Mutations of a minibinder against an Hpt domain-containing protein

The starting design was an 82-residue minibinder that lay with its third and fourth helices against a largely helical face of its target, an Hpt domain-containing protein. All structures here were computed, and all changes in binding reflect a model's assessment of each mutant's interface, not a measurement.

Target sequence: MKLIDEEKAIECLGGEAVFHMACSHFLVEIDQMMQTLSEAVAQGDPQVISEKAHWVKGGLVYLHAGPSAEAAKNLQKAAPLGQSEIEAAYLSLQGEVARLKEALKHLSSESATT

Starting design: NAEDFLEFLVDEEEREIVRRMSPEDREQIRRILDNARDIIDILFEEDADEDFSEEFVRMQFRFLRRFIRRVIELLRRRERAQ

A model of the two together, with the target as the first chain:
């Protein structure tokens, strides 16, 4: 499964130049999203965890990052089930985001200039 | 519509920059805004009954606001380079 549906993302963003800039932008934003989510998981409030996972899912869907978005959805659904389910889903999302960030670095470097 | 959505996302200075862009770049912004609204609508409809909150709405629009500002700057720089 593709980490990012690039063809769809380019279509929705109106071109390759905007898509490559979006990759650079999301690379910064995903760190902030994951920090916010980490704080929610540490607090342990299922409602807050679900809400923040839902927010993270929204950003990932906008980039058409299917596997990462599915992992965020799984955490959203795991939140009311208990701490064990939360921890497992959160670790899975962290793994997918790490893979996504690597892909974003490659894609954003195509627009880099001196 | 896309113009009302842009007014919601960015300030008057940024809107003036968009108004001075080429028709092609304005259309690109319009398409980006229309697609973003469609995605937000789907997210609200899919999860609205259990997960909708003012905080979710505010955070999603903050994300989009930051993104669209980056797009405006990118397109402005390209036009100036021509």
């Amino acid at each position: 499964m593709k980490l990012i549906d690039e063809e769809k993302a380019i279509e929705c963003l109106g071109g390759e130049a905007v898509f490559h800039m979006a990759c650079s932008h999301f690379l910064v934003e995903i760190d902030q999203m994951m920090q916010t989510l980490s704080e929610a998981v540490a607090q342990g409030d299922p409602q807050v965890i679900s809400e923040k996972a839902h927010w993270v899912k929204g950003g990932l869907v906008y980039l058409h990052a299917g596997p990462s978005a599915e992992a965020a959805k799984n955490l959203q659904k795991a939140a009311p089930l208990g701490q064990s389910e939360i921890e497992a889903a959160y670790l899975s999302l962290q793994g997918e985001v790490a893979r996504l960030k690597e892909a974003l670095k490659h894609l954003s470097s195509e627009s880099a200039t001196t | 519509n896309a113009e009302d959505f842009l007014e919601f996302l960015v300030d008057e200075e940024e809107r003036e920059i968009v108004r001075r862009m080429s028709p092609e770049d304005r259309e690109q912004i319009r398409r980006i805004l229309d697609n973003a609204r469609d995605i937000i609508d789907i997210l609200f409809e899919e999860d609205a009954d259990e997960d909708f909150s003012e905080e979710f709405v505010r955070m999603q629009f903050r994300f989009l606001r930051r993104f669209i500002r980056r797009v405006i700057e990118l397109l402005r720089r390209r036009e100036r380079a021509q």

From helix 3 of the binder, Ala36 and Ile39 rested on target Tyr62, Leu43 covered target Gly58, and Asp47 engaged target His54 and Lys57. From helix 4, Phe56, Met59 and Gln60 surrounded target Trp55, while Phe63 and Phe67 lay on a partly nonpolar surface. Each mutant was built on and compared with the best design so far, termed the reference.

1. Asp47→Asn + Gln60→Glu + Arg62→Lys, checked in silico, appeared to bind about as well as the reference, which was retained. Neutral Asn47 gave up the salt bridge to target Lys57 but kept its hydrogen bond and packing with target His54. Glu60 only grazed target Trp55, and Lys62 lost a marginal contact. The salt bridge therefore seemed dispensable here, although new packing of Leu43 on target His54 may have compensated.

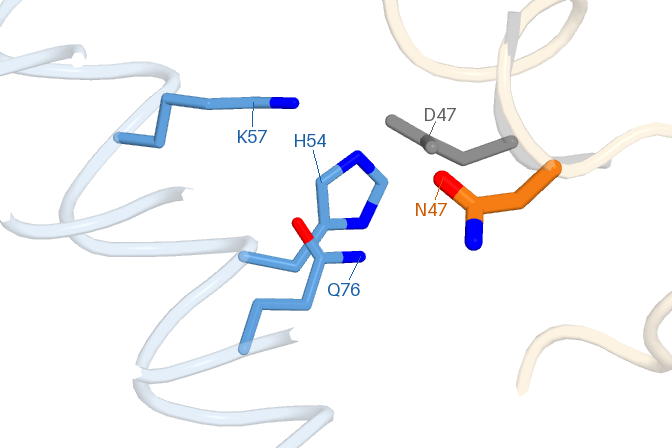
Asp47→Asn beside target His54, Lys57 and Gln76, with the old side chain gray, the new one orange and target residues blue. Only one of the repeated predictions is pictured each time, with dashes for its possible hydrogen bonds; some don't hold up in repeat predictions, and the text doesn't count them.

2. Ser53→Leu + Glu55→Gly + Phe67→Asp was predicted to diminish affinity greatly, and was discarded. No reliable bound arrangement emerged. Ser53 had hydrogen-bonded to target Glu51, Glu55 had paired with target Lys52, and Phe67 had lain against target Leu13, Met21, Ala22, His25 and Tyr62. A carboxylate probably suited that mostly nonpolar pocket poorly, though glycine could also have destabilized helix 4.

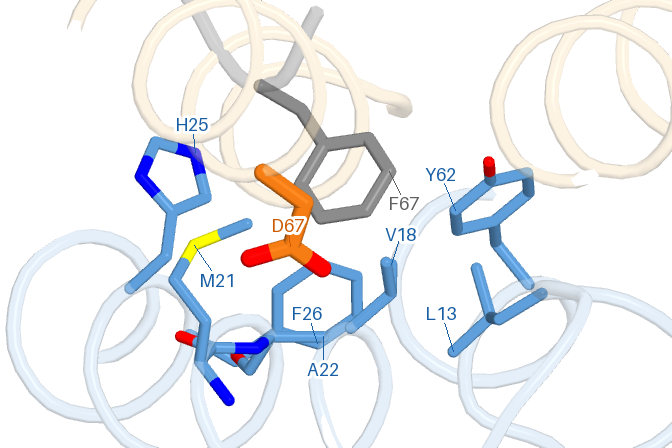
Phe67→Asp, overlaid on the reference pose, among target Leu13, Met21, Ala22, His25 and Tyr62.

3. With Arg62→Ala + Phe67→Arg + Arg70→Met, the reference was expected to remain by far the better binder. The model again could not place the mutant with confidence. Arg62 had been peripheral, whereas Arg70 had packed against target Met21 and His25. Burying a charge in place of Phe67 was a plausible cause, though not an isolated one.

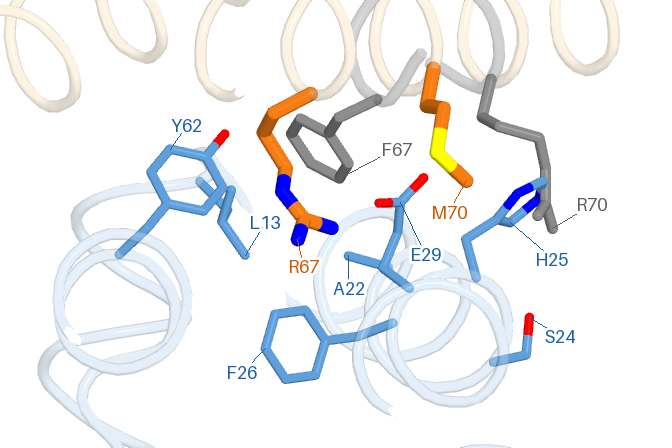
Phe67→Arg + Arg70→Met near target Leu13, Ala22, His25 and Tyr62.

4. Set against the reference, Asp47→Gln + Gln60→Tyr was predicted to bind more weakly and was dropped. Its position on the target was uncertain. The longer Gln47 may have fitted less well beside target His54 than aspartate or asparagine, or the bulky Tyr60 may have crowded target Trp55.

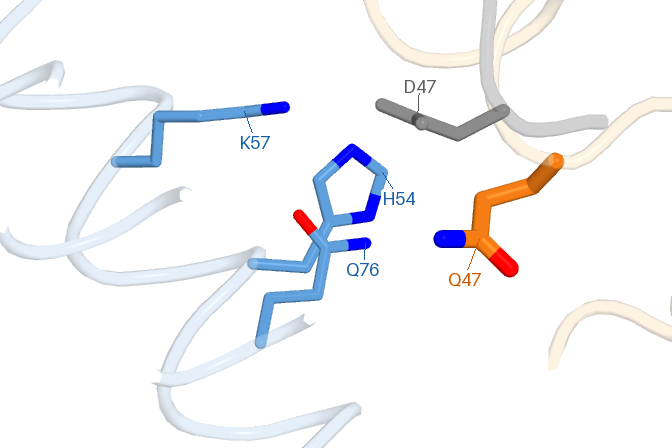
Asp47→Gln beside target His54, Lys57 and Gln76.

5. For Glu46→Ala + Asp51→Glu + Arg66→Ile, the prediction was looser binding, and the reference stood. No dependable complex was obtained. Glu46 had formed a salt bridge with target Lys73, and Arg66 another with target Glu29, neither of which a nonpolar replacement could supply. Asp51 had made no stable contact, so the lost charge pairs were the likelier explanation.

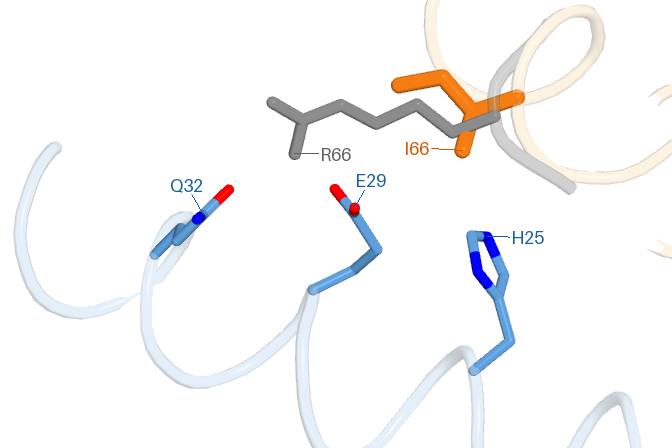
Arg66→Ile near target His25, Glu29 and Gln32.

6. Once Asp51→Glu + Leu74→Gly was introduced, the modelled interaction was essentially preserved, and the reference was kept. Glu51 on the binder's loop still found no steady partner. Gly74 gave up most of the leucine's packing on target Val18 and Met21, suggesting that this end of helix 4 contributed little at that stage.

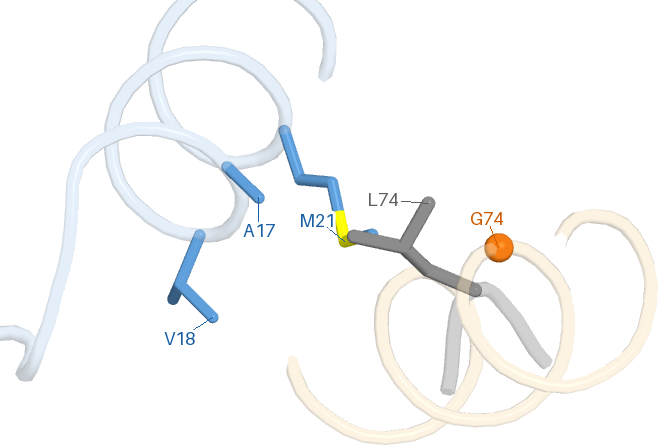
Leu74→Gly opposite target Ala17, Val18 and Met21.

7. Phe52→Leu + Phe63→Tyr emerged from computation as a much better binder and became the reference. Neither residue at binder position 52 touched the target consistently. Tyr63 kept the packing on target Glu29, Met33 and Gly59, exchanged target Phe26 for His25, and made a backbone hydrogen bond with that histidine. A ring with a polar tip plausibly suited this mixed surface, although Leu52 could have acted indirectly.

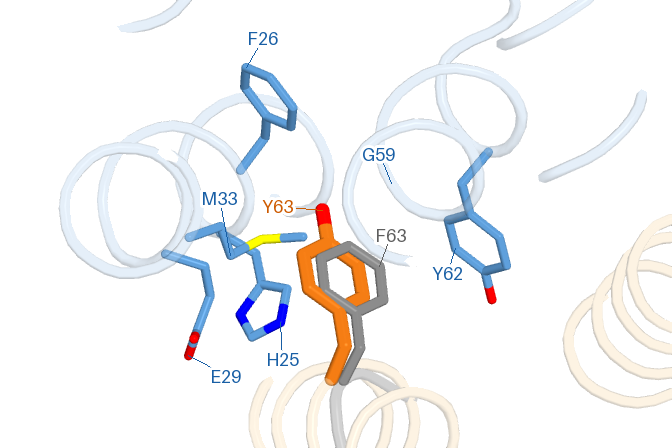
Phe63→Tyr among target His25, Phe26, Glu29, Met33 and Gly59.

8. Gln28→Glu + Glu55→Thr + Arg66→His appeared in the model to reduce affinity sharply, and was rejected. Glu28 lay against target Val18 instead of hydrogen-bonding to the backbone of target Gly14. Thr55 lost the salt bridge to target Lys52, and the shorter His66 lost that to target Glu29. These polar losses probably outweighed any relief of repulsion between binder Glu55 and target Glu51.

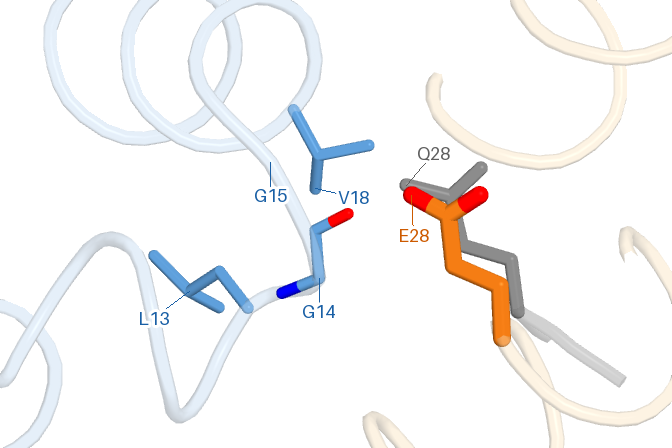
Gln28→Glu near target Leu13, Gly14 and Val18.

9. With Ala36→Ile + Leu43→His + Phe56→Ile, the reference was predicted to be outperformed, and the mutant replaced it. Like leucine, His43 covered target Gly58 and had a backbone hydrogen bond with target His54, but it added a side-chain bond to His54 and packed on both that residue and target Lys57. Ile36 only brushed target Leu13 and Tyr62, while Ile56 lay on target Glu51 and Lys52, away from His54 and Trp55. The imidazole's ability both to pack and to bond offered the most evident explanation.

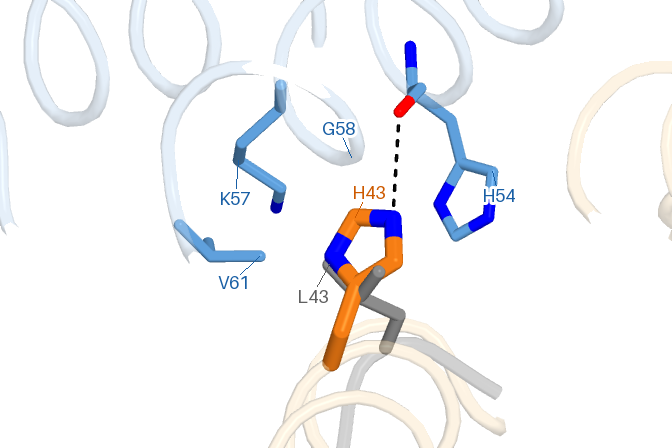
Leu43→His among target His54, Lys57, Gly58 and Val61.

10. Relative to the reference, Ile40→Leu + Phe44→Asn + Gln60→Leu had far weaker predicted binding and was set aside. Leu40 remained marginal, and Leu60 actually gained packing on target Trp55 and Gly58. However, Asn44 replaced aromatic packing on target His54 with a hydrogen bond, and the unmutated His43 lost its hold on that histidine. Disruption around target His54 was the probable cost.

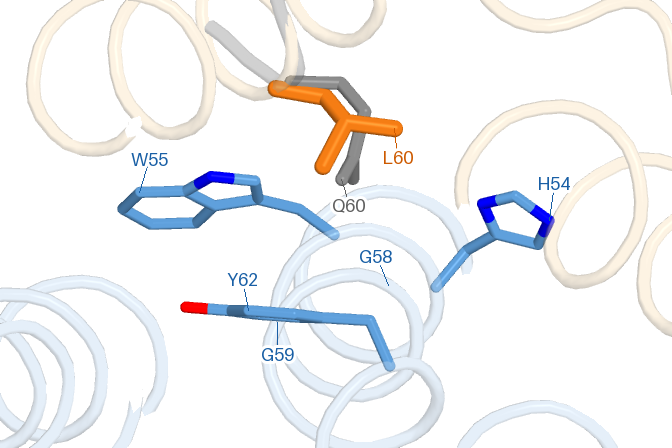
Gln60→Leu near target His54, Trp55 and Gly58.

11. As for His43→Asn + Phe44→Glu + Val71→Ile, the mutant was modelled as binding more loosely and was not retained. Asn43 packed only on target Val61, and Glu44 had no lasting contact, so both positions had released target His54. Added packing of Ile71 on target Val18 apparently could not make up for the two rings.

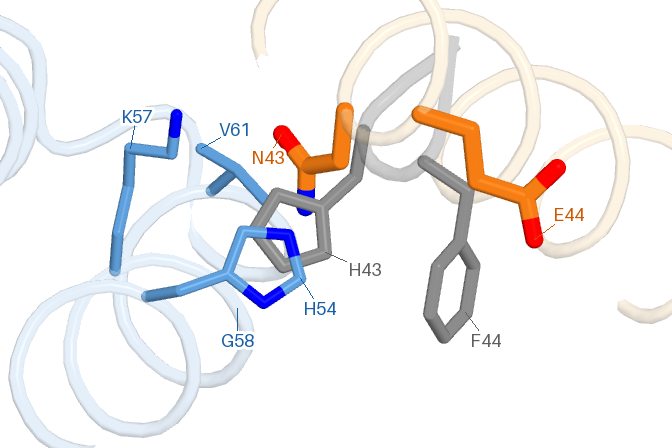
His43→Asn + Phe44→Glu near target His54, Lys57, Gly58 and Val61.

12. After Glu50→Leu + Met59→Lys + Arg70→Gln, the computed interaction was strengthened, giving a new reference. Leu50 packed on target Ser50, replacing hydrogen bonds to target Ser50 and Gln76. Lys59 still lay along target Trp55, despite the like charge of nearby target Lys52. Gln70 stayed against target Met21, and its amide hydrogen-bonded to target His25, where arginine had only packed. That bond may have helped, but the contacts did not single out a cause.

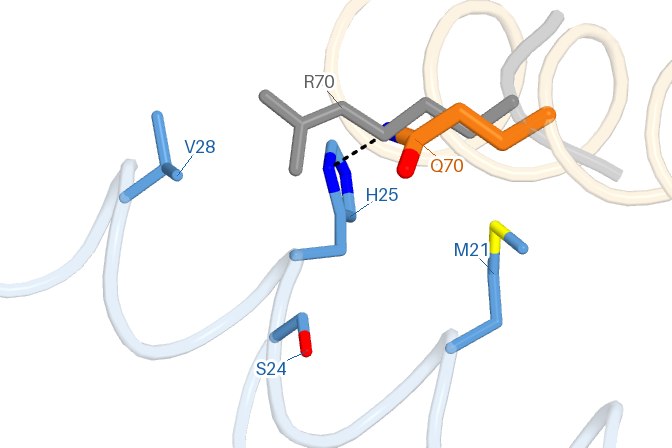
Arg70→Gln near target Met21, His25 and Val28.

13. Asp47→Asn + Phe67→Glu looked in silico like a much poorer binder and was discarded. The model found no convincing placement for it. Since Asn47 had been tolerated in the first mutant, the likelier cause was Glu67, another charge directed at the pocket around target Leu13, Met21 and Ala22.

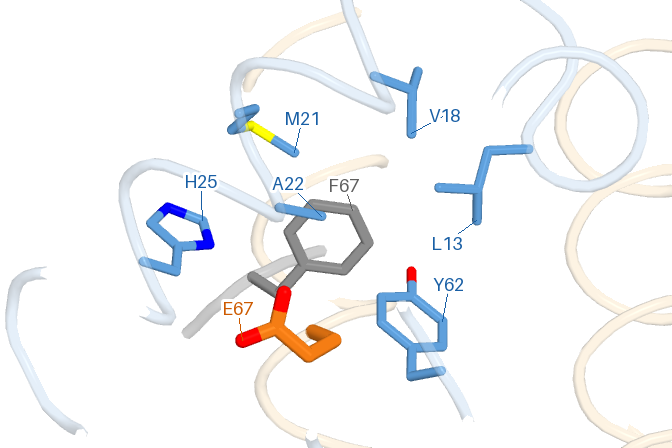
Phe67→Glu among target Leu13, Met21, Ala22 and His25.

14. Leu50→Phe + Asp51→Asn + Phe67→Tyr was predicted to lower affinity, leaving the reference unchanged. Tyr67 hydrogen-bonded to the backbone of target Val18 but no longer packed on target Leu13, hinting that even a hydroxyl was unwelcome there. Phe50 extended its packing to target Gln76 and made a backbone hydrogen bond with target Gln47, while Asn51 lost one, so these changes may also have mattered.

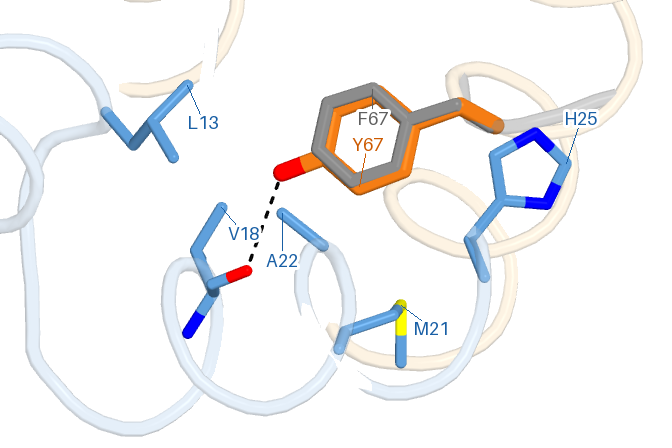
Phe67→Tyr among target Leu13, Val18, Met21, Ala22 and His25.

15. With Gln60→Val + Leu74→Tyr, the reference was expected to be surpassed, and both mutations were carried forward. Val60 exchanged a hydrogen bond to target His54 for packing on target Trp55, whose indole suits a compact nonpolar neighbour. Tyr74 rested on target Ala17 and Met21 but lost target Val18. The earlier tolerance of Gly74 pointed tentatively to Val60, although neither mutation was tested alone.

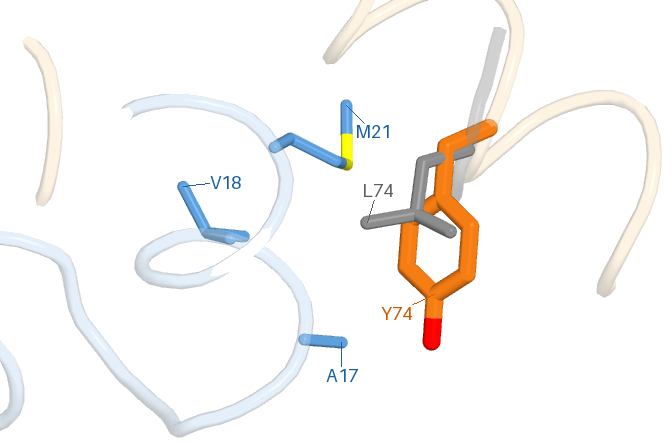
Leu74→Tyr opposite target Ala17, Val18 and Met21.

16. Compared with the reference, His43→Leu + Leu52→Phe + Ile56→Phe was predicted to bind far more weakly and was rejected. Its bound position was unresolved. Although all three were starting residues, Leu43 could not reproduce the side-chain hydrogen bonding of His43 around target His54 and Gly58. Leu52 and Ile56 by then both packed on target Glu51, where two larger rings may have been crowded.

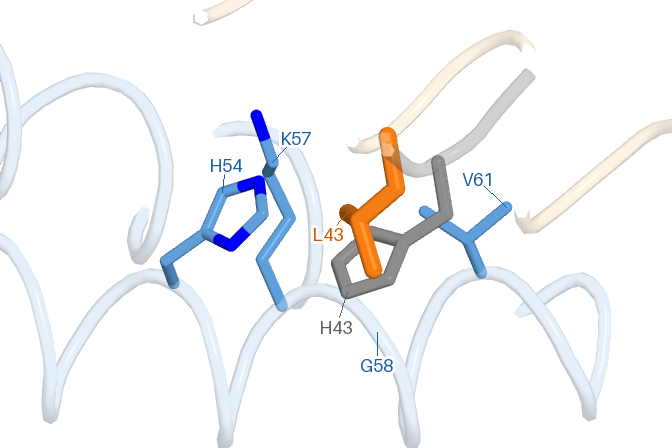
His43→Leu among target His54, Lys57, Gly58 and Val61.

17. For Phe44→Trp + Asp51→His + Ser53→Val, computation indicated much looser binding, and the reference held. No trustworthy complex resulted. Val53 lacked the hydroxyl with which serine had bonded to target Glu51, and Trp44 may have been too large beside target His54. Binder Asp51 had only skimmed the target, though its replacement could have reshaped the loop.

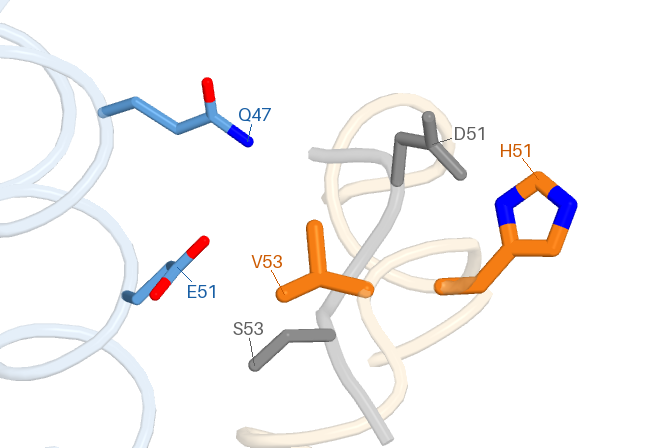
Ser53→Val + Asp51→His near target Gln47 and Glu51.

18. Once Asp47→Trp + Tyr63→His + Tyr74→Met was introduced, the predicted interaction was severely undermined, and the mutant was dropped. It could not be positioned reliably. Trp47 put a bulky ring where aspartate had bonded to target His54, Lys57 and Gln76, and the smaller His63 probably could not span the surface from target His25 to Tyr62. Met74, at a more permissive position, seemed less likely to be responsible.

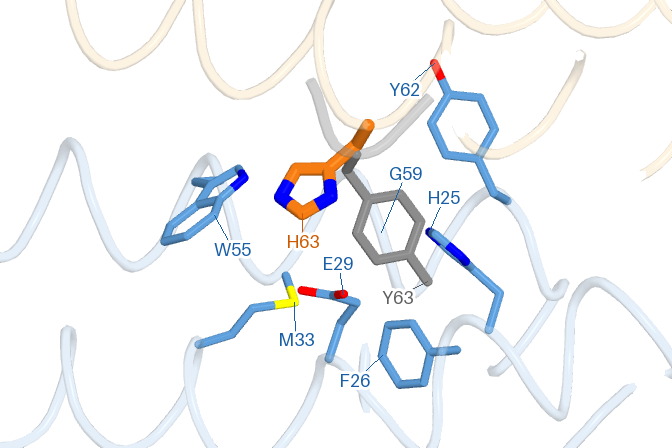
Tyr63→His among target His25, Glu29, Met33, Gly59 and Tyr62.

The best design overall was mutant 15, which also carried the mutations of mutants 7, 9 and 12. Its interface was modelled with confidence, and its predicted binding was far better than that of the starting design.

Final design: NAEDFLEFLVDEEEREIVRRMSPEDREQIRRILDNIRDIIDIHFEEDADLDLSEEIVRKVFRYLRRFIRQVIEYLRRRERAQ

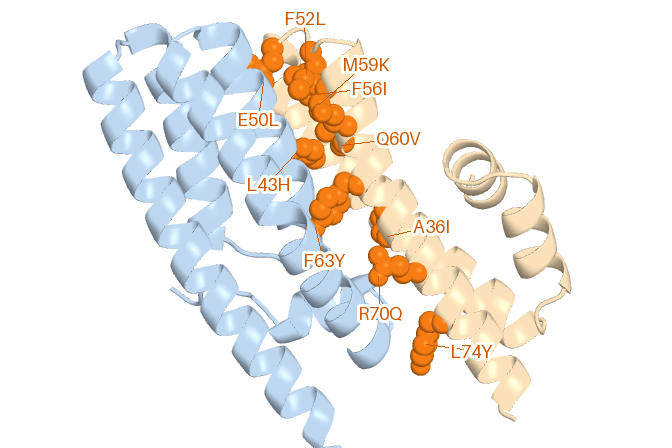
The final complex, with the target pale blue, the binder pale orange and side chains that differ from the start as orange spheres.

Because mutations were always combined, preferences at single positions remained inferences. On helix 4, the predictions favored Phe67 in the pocket formed by target Leu13, Met21, Ala22 and His25, Tyr63 across the adjoining mixed surface, and Arg66 paired with target Glu29. Compact Val60 against target Trp55 and Gln70 bonded to target His25 also accompanied gains. On helix 3, they favored enclosing target His54 with the hydrogen-bonding ring of His43, the aromatic Phe44 and a short polar residue at position 47, with Ser53 in the following loop bonding to target Glu51. The predictions weighed against charge at binder position 67, longer or bulkier side chains at 47, loss of the rings at 43 and 44, and removal of the salt bridge made by Arg66.